The starting design was a 66-residue minibinder directed at an acyltransferase from Gammaproteobacteria. All structures and binding outcomes described here came from computation, and nothing was measured.

Target sequence: MQGKGLIRLSDGCMLGVYPSANIYNGECYLEARSASATVDIGQQVYINNDAIIIADKSSISIGDNTLIGPRFICFDSNFHPLHPNKRLSSDYSCKPVRIGRNVFIGANVTVLQGVNIGDNSVIGAGSVISQDVPANVIVKAGLELAFFDLK

Starting binder sequence: MPVLRVRVRQRDGEAEVTARVPDADLEVTVPPDLTATRTRGDGYTEVTLRRPGPLRVPRLEFRALD

The two are predicted to dock like this:
């Protein structure tokens, strides 16, 4: 008999902030929204506080030994179609997300539906990952800072 | 369709994992070192697991059932 939705935490996972004073009330939120949805967290994965991981109709997997900073967001779904004429319909993209083994993800990273992040890569803090990342690379977030005088 | 929700919280040196599914049974693989409390409320099934310190699990699996 098949279950409806699955969330699996493999051996040695650590979720939430470990040894941080004054932030003991953090939490991680995992959701499987449908019978086909799976969230699969590999062995020895460390996920810091305030992660939101939602599998809608497909899957999200995180490979062994991956380290994830606080406020991580990952969805396998657009939840709504991109075309304005279809915005309220159920005709939207929902594709699996695969985060590889031994990936280092900085704080405030968002990973969008359908993304594959290769093993050993480093994702710079603040990145929004909307396309595949090869293995063994560093993704740097954003543009260089610009400073302007107050008016 | 029942939405399976899991929260992992760290409070006062204790890890707490709460799984809830509306209008369905919930299957949980419970490791031997976790204390489990099962609640069947009006319109939902909930399981809460607690242990001292950060959550380190041998394996934890939550499955919503028909």
């Amino acid at each position: 008999m098949q279950g409806k939705g699955l969330i699996r935490l493999s051996d040695g996972c650590m979720l939430g902030v470990y040894p941080s004073a004054n932030i003991y009330n953090g939490e991680c939120y995992l959701e499987a929204r449908s019978a086909s949805a799976t969230v699969d967290i590999g062995q020895q994965v460390y996920i810091n506080n305030d992660a939101i991981i939602i599998a809608d109709k497909s899957s999200i997997s995180i490979g062994d030994n991956t380290l994830i900073g606080p406020r991580f967001i990952c969805f396998d779904s657009n939840f709504h179609p991109l075309h304005p004429n279809k915005r309220l319909s159920s005709d939207y993209s929902c594709k699996p997300v695969r985060i590889g083994r031994n990936v280092f993800i900085g704080a405030n990273v968002t990973v969008l539906q359908g993304v594959n992040i290769g093993d050993n890569s480093v994702i710079g803090a603040g990145s929004v990952i909307s396309q595949d990342v090869p293995a063994n690379v560093i993704v740097k977030a954003g543009l260089e800072l610009a400073f302007f005088d107050l008016k | 369709m029942p939405v399976l929700r899991v929260r992992v919280r760290q409070r006062d040196g204790e890890a707490e994992v709460t799984a809830r599914v509306p209008d369905a049974d919930l299957e949980v693989t419970v490791p031997p070192d976790l204390t489990a409390t099962r609640t069947r409320g009006d319109g939902y099934t909930e399981v809460t697991l607690r242990r001292p310190g950060p959550l380190r699990v041998p394996r934890l699996e939550f499955r919503a059932l028909d």

The binder lay against the target's N-terminal region, pairing its strands with the target's through backbone hydrogen bonds. In its first strand, L4, V6, V8 and Q10 bonded to target A32, L30, C28 and G26, respectively. Between them, binder R5 formed a salt bridge with target E31, while R7 and R9 did so with target E27. In the binder's sixth strand, L60, F62 and A64 paired with target L9, I7 and G5, and the preceding loop ran along target D11 to M14. Each variant was built on the current lead, initially this design, and compared with it.

The variant with P2N and F62Y was expected to be a much weaker binder. Binder P2 had only grazed target A32 and R33, whereas F62 had packed against target I7. The variant could not be placed reliably on the target. A tyrosine hydroxyl may be unwelcome beside a nonpolar isoleucine, but the replacements were not tested separately.

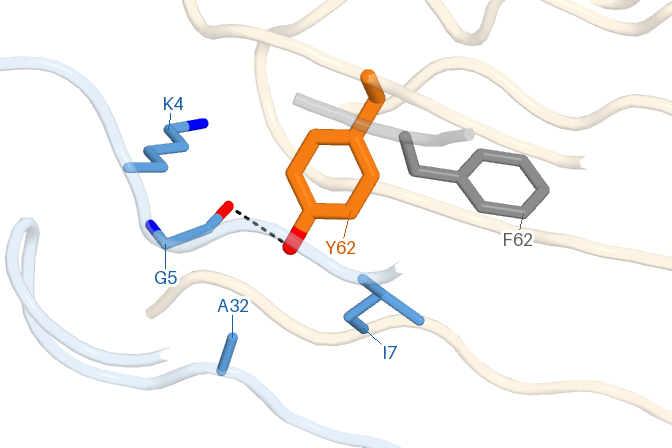
F62Y is shown with target K4, G5, I7 and A32, with the old side chain in gray, the new one in orange and target residues in blue. Dashes in these pictures mark polar contacts in a single prediction; the discussion ignores those that don't recur across predictions.

With P54V and L60W, predicted affinity was lower. Binder P54 had rested on target M14, and L60 had both packed and paired with target L9. No dependable binding arrangement emerged. Tryptophan may have been too bulky here, or the loop may have missed the rigidity of proline.

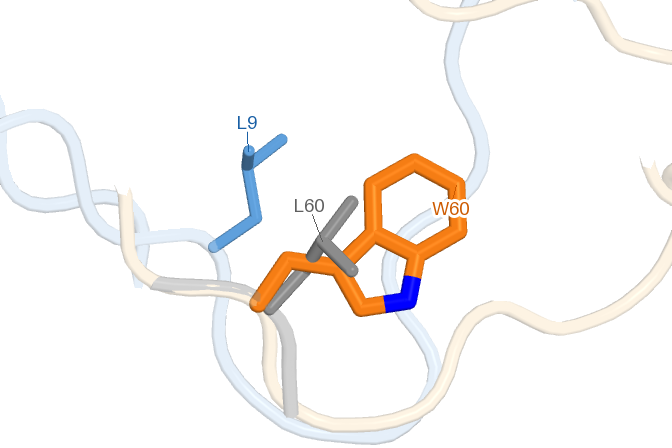
L60W is shown beside target L9.

V3I and R11M left predicted affinity essentially unchanged. Binder I3 lay on target E31 and R33 just as valine had, while M11 gave up the backbone bond to target Y24. Elsewhere, binder R56 gained contact with target G12, and R9 lost its salt bridge, among other small losses. The starting design remained the current lead.

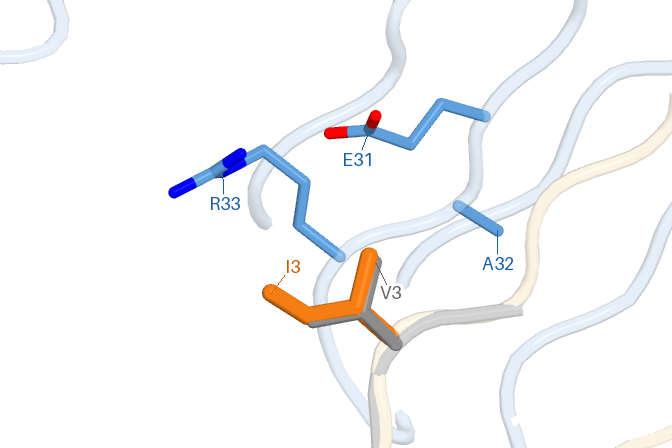
V3I is shown with target E31, A32 and R33.

Combining L4A with Q10L was expected to reduce affinity sharply. Binder L4 had covered target L6 and I7, and Q10 had hydrogen-bonded to the backbone of target L15. Alanine offers far less nonpolar surface, and a leucine side chain cannot hydrogen-bond. Either could explain why the modelled complex became uncertain.

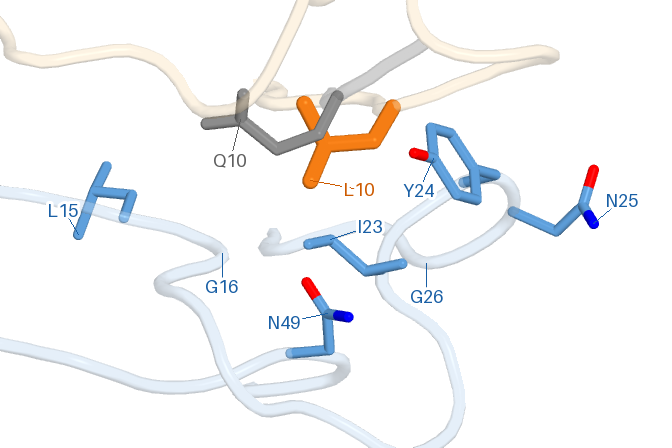
Q10L is shown among target L15, G16, I23 to G26 and N49.

R59M and R63P together were expected to hurt badly. Both binder arginines had sat near the like-charged target R8, and R63 had packed on target L6. Removing them should have eased repulsion, yet no convincing complex was predicted. Proline lacks a backbone NH and fits poorly within strands, so it may have disrupted the pairing of neighboring binder F62 and A64.

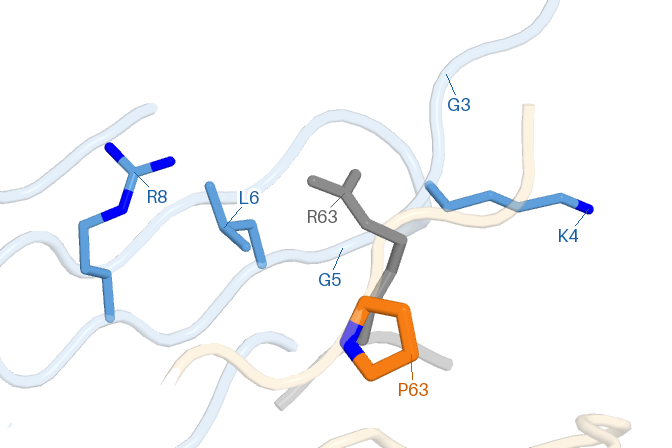
R63P is shown alongside target G3 to L6 and R8.

Predicted affinity was also far lower for Q10L with L55V. Binder L55 had only brushed target C13 to L15, and the variant had no well-defined position on the target. Q10L had now appeared in two such variants with different partners, which cast suspicion on it without isolating it.

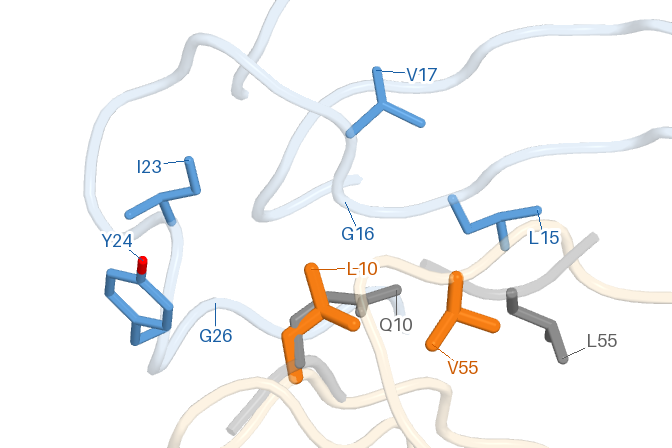
Q10L and L55V are shown with target L15 to V17, I23, Y24 and G26.

The variant carrying V8F and P58D was expected to be a stronger binder. Binder V8 had packed only on target L15, but F8 also reached target L9 and L30 while keeping the backbone bond to target C28. Binder D58 lost proline's backbone bond to target D11 and put a like charge near it, and L60 stopped packing on target L9. The ring's fuller coverage of the leucines therefore seemed the likelier source of the gain. Both replacements entered the current lead.

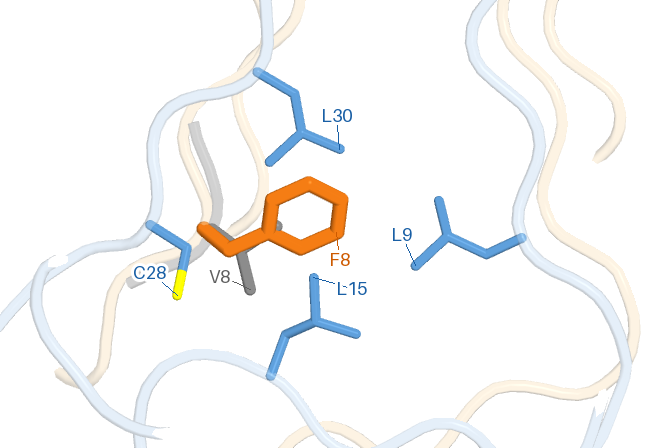
V8F is shown with target L9, L15, C28 and L30.

R5F and A64G were expected to reduce affinity greatly. Binder F5 still lay across target Y29 and E31, but lacked arginine's hydrogen bond to the former and salt bridge to the latter. Binder G64 lost its backbone bond to target G5, perhaps because glycine loosened the strand's end. Packing by binder V3 and R7 also diminished.

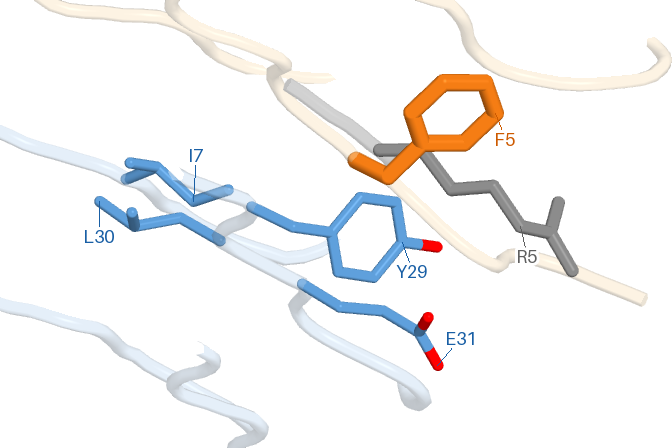
R5F is shown with target I7, Y29, L30 and E31.

For E61D with D66N, predicted affinity was lower. The shorter binder D61 kept the salt bridge to target R8 but no longer reached target L6, and N66 lost the contact with target K4. This suggested that side-chain length at 61, or a negative charge near that lysine, was useful.

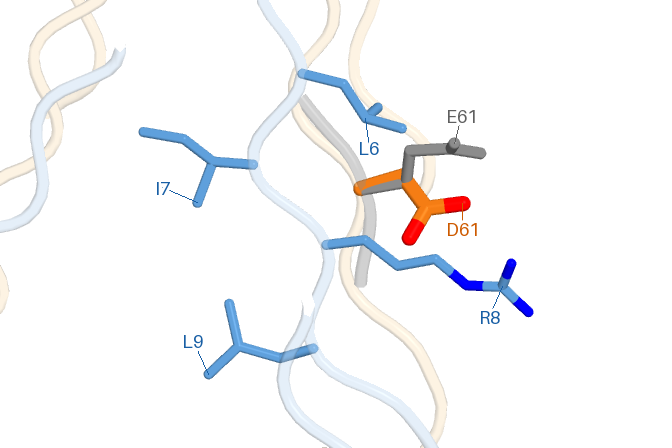
E61D is shown next to target L6 to L9.

The pair R9I and R59E was expected to hurt. Binder I9 still touched target E27 but could not form a salt bridge. Binder E59 kept the backbone hydrogen bond to target D11 while bringing a negative charge close to it. With binder D58 next door, that crowding of acids was a plausible cost.

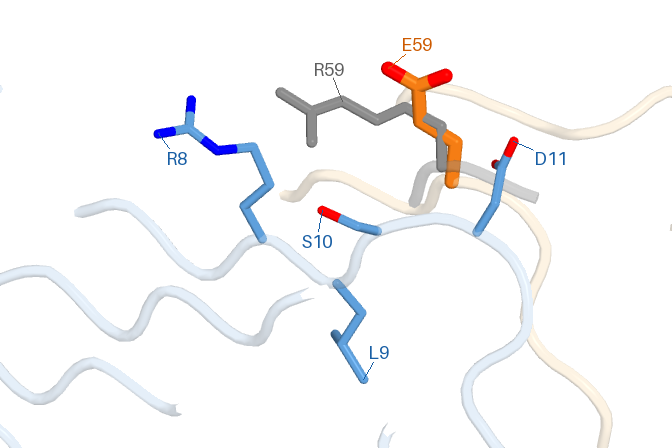
R59E is shown with target R8, L9, S10 and D11.

R5Y, Q10V and A64T gave what was expected to be a far weaker binder. Binder V10 traded packing on target V17 for target Y24 and made backbone bonds to target N25 and G26, while T64 added bonds to target K4. Yet Y5, like F5 before it, lost the polar contacts with target Y29 and E31, and binder R7 again slipped off that tyrosine. The repeat pointed toward R5, although position 64 had changed both times too.

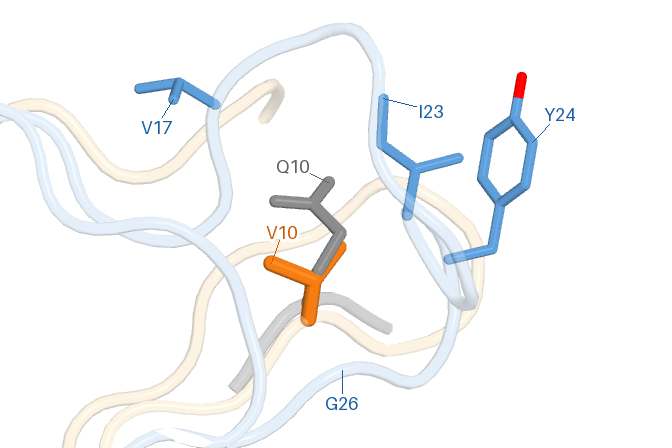
Q10V is shown with target V17, I23, Y24 and G26.

P54F with L60A was expected to reduce affinity. Binder F54 still packed on target M14, A60 still paired with target L9, and R59 gained packing on target D11. These contacts did not explain the decline, though both variants that altered 54 and 60 had now fared worse.

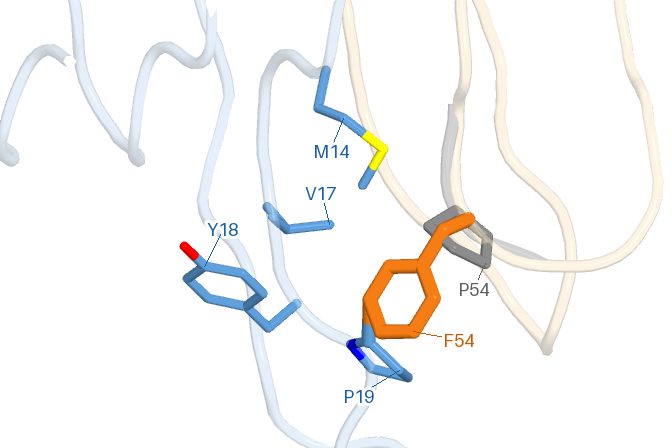
P54F is shown with target M14, V17, Y18 and P19.

With M1G, T45V and L65V, predicted affinity was higher. Binder G1 gave up methionine's packing on target A35, V65 lost a faint touch on target K4, and position 45 had no consistent target contact before or after. The interface offered no clear reason, although valine's preference for strands may have steadied the binder. All three were carried into the current lead.

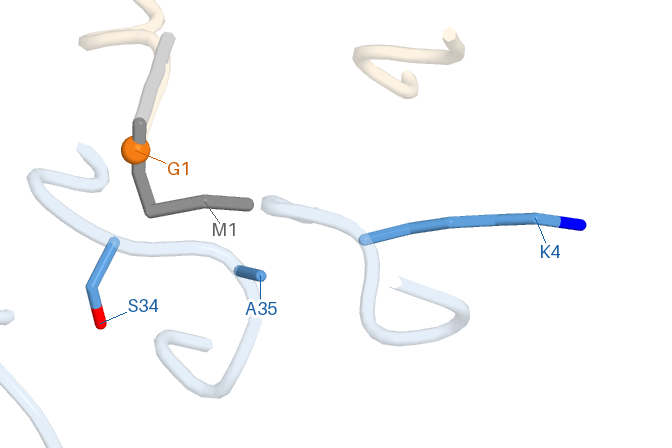
M1G is shown near target K4, S34 and A35.

Introducing V3S, F8P and L55S was expected to hurt severely. Binder V3 had packed on target E31 and R33, F8 had covered the target's leucines, and L55 had by now formed a backbone bond to target L15. The prediction no longer settled on a trustworthy complex. F8P was the natural suspect, since it removed both the ring and a backbone NH in a paired strand.

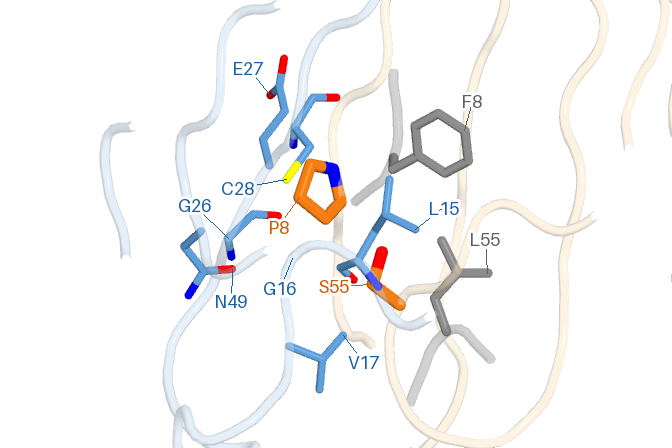
F8P and L55S are shown, with the variant overlaid on the earlier design's pose, near target L15 to V17, G26 to C28 and N49.

L34W and G41F were expected to enhance affinity. Neither binder position made steady contact with the target, before or after. Elsewhere, binder R5 came near the like-charged target R33, and R7 lost packing on target E27, neither of which explained a gain. The aromatic side chains may have acted through the binder's own fold. This variant became the current lead.

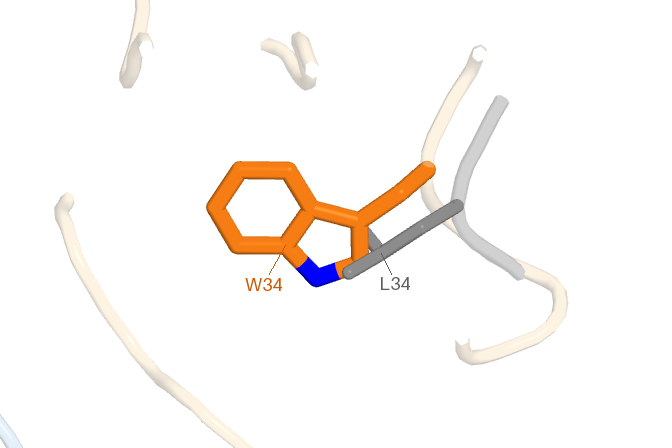
L34W is shown, with no target residue near enough to be drawn.

Predicted affinity was much lower with Q10D and F62H. Binder Q10 had paired with target G26, and F62 had paired and packed with target I7. How the variant would bind was left unresolved. Aspartate is a poor strand former and histidine is more polar than phenylalanine, so both paired strands may have suffered.

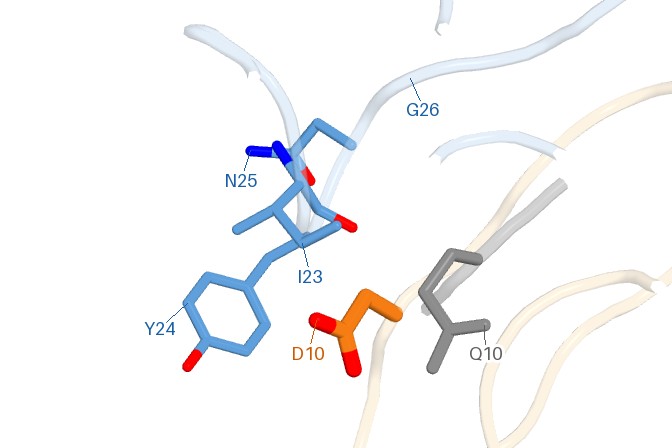
Q10D is shown, with the variant overlaid on the earlier design's pose, beside target I23 to G26.

The variant with L4Q and R56V was expected to be a considerably weaker binder. Binder L4 had lain against target L6 and I7, and R56 against target M14, but the variant found no reliable placement. As with L4A, a poorer match to that nonpolar surface was a reasonable inference, though neither replacement was tested alone.

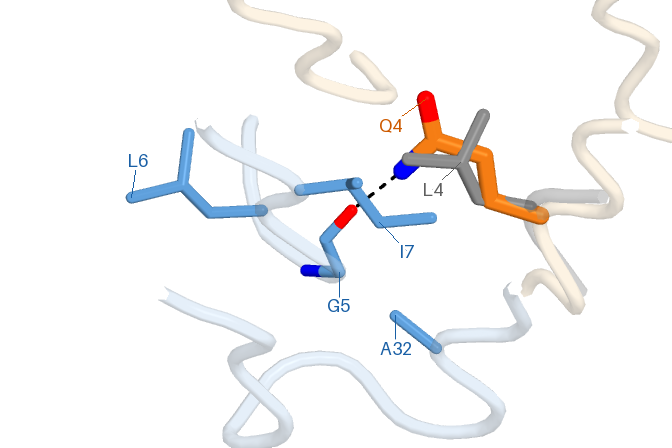
L4Q is shown with target G5, L6, I7 and A32.

R9I combined with R11K was expected to make little difference to affinity. Binder I9 again lost the salt bridge to target E27, K11 skimmed target Y24 and N25 as arginine had, and V57 gained packing on target L9. The bridge thus looked dispensable, making R59E the likelier cause of the earlier decline, albeit in a different background. Neither replacement was kept.

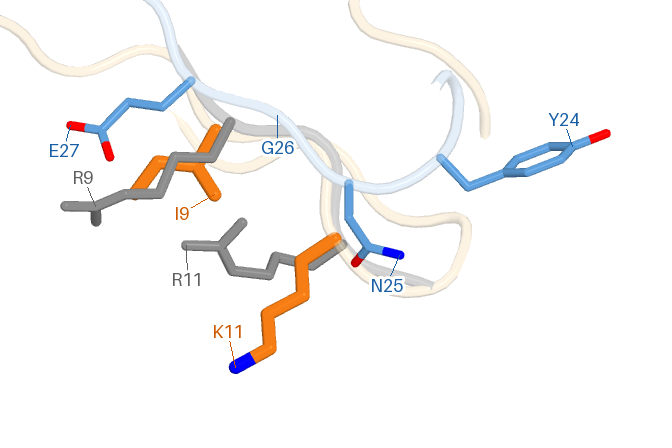
R9I and R11K are shown with target Y24 to E27.

The best design overall was the variant that added L34W and G41F to V8F, P58D, M1G, T45V and L65V. It was expected to be a much stronger binder than the starting design, and its interface was predicted with confidence.

Final binder sequence: GPVLRVRFRQRDGEAEVTARVPDADLEVTVPPDWTATRTRFDGYVEVTLRRPGPLRVDRLEFRAVD

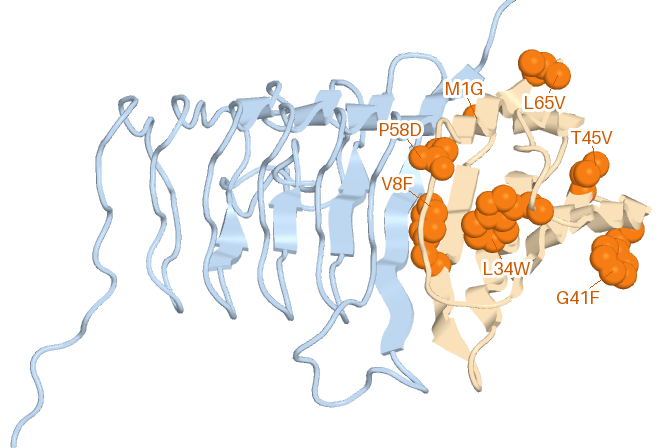
The whole final complex is shown with the target in pale blue, the binder in pale orange and the side chains that differ from the start as orange spheres.

For this target, the predictions favored two well-paired binder strands, one running along target G26 to A32 and the other along target K4 to L9. They favored nonpolar side chains against the target's aliphatic residues: phenylalanine at binder position 8 for target L9, L15 and L30, with L4, V6 and F62 around target I7. On the polar side, they favored binder R5 against target Y29 and E31, a glutamate at 61 long enough to span target L6 and R8, and an aspartate at 66 near target K4. Binder Q10, P54 and L60 were best left alone, whereas positions 9 and 11 seemed tolerant, and aromatics at 34 and 41 were favored despite lying outside the interface.

Because replacements always came in groups, these preferences remain inferences. With that caution, the predictions argued against proline in the paired strands, smaller or more polar residues at binder positions 4 and 62, aromatics in place of R5, and a further acid at binder position 59 beside target D11.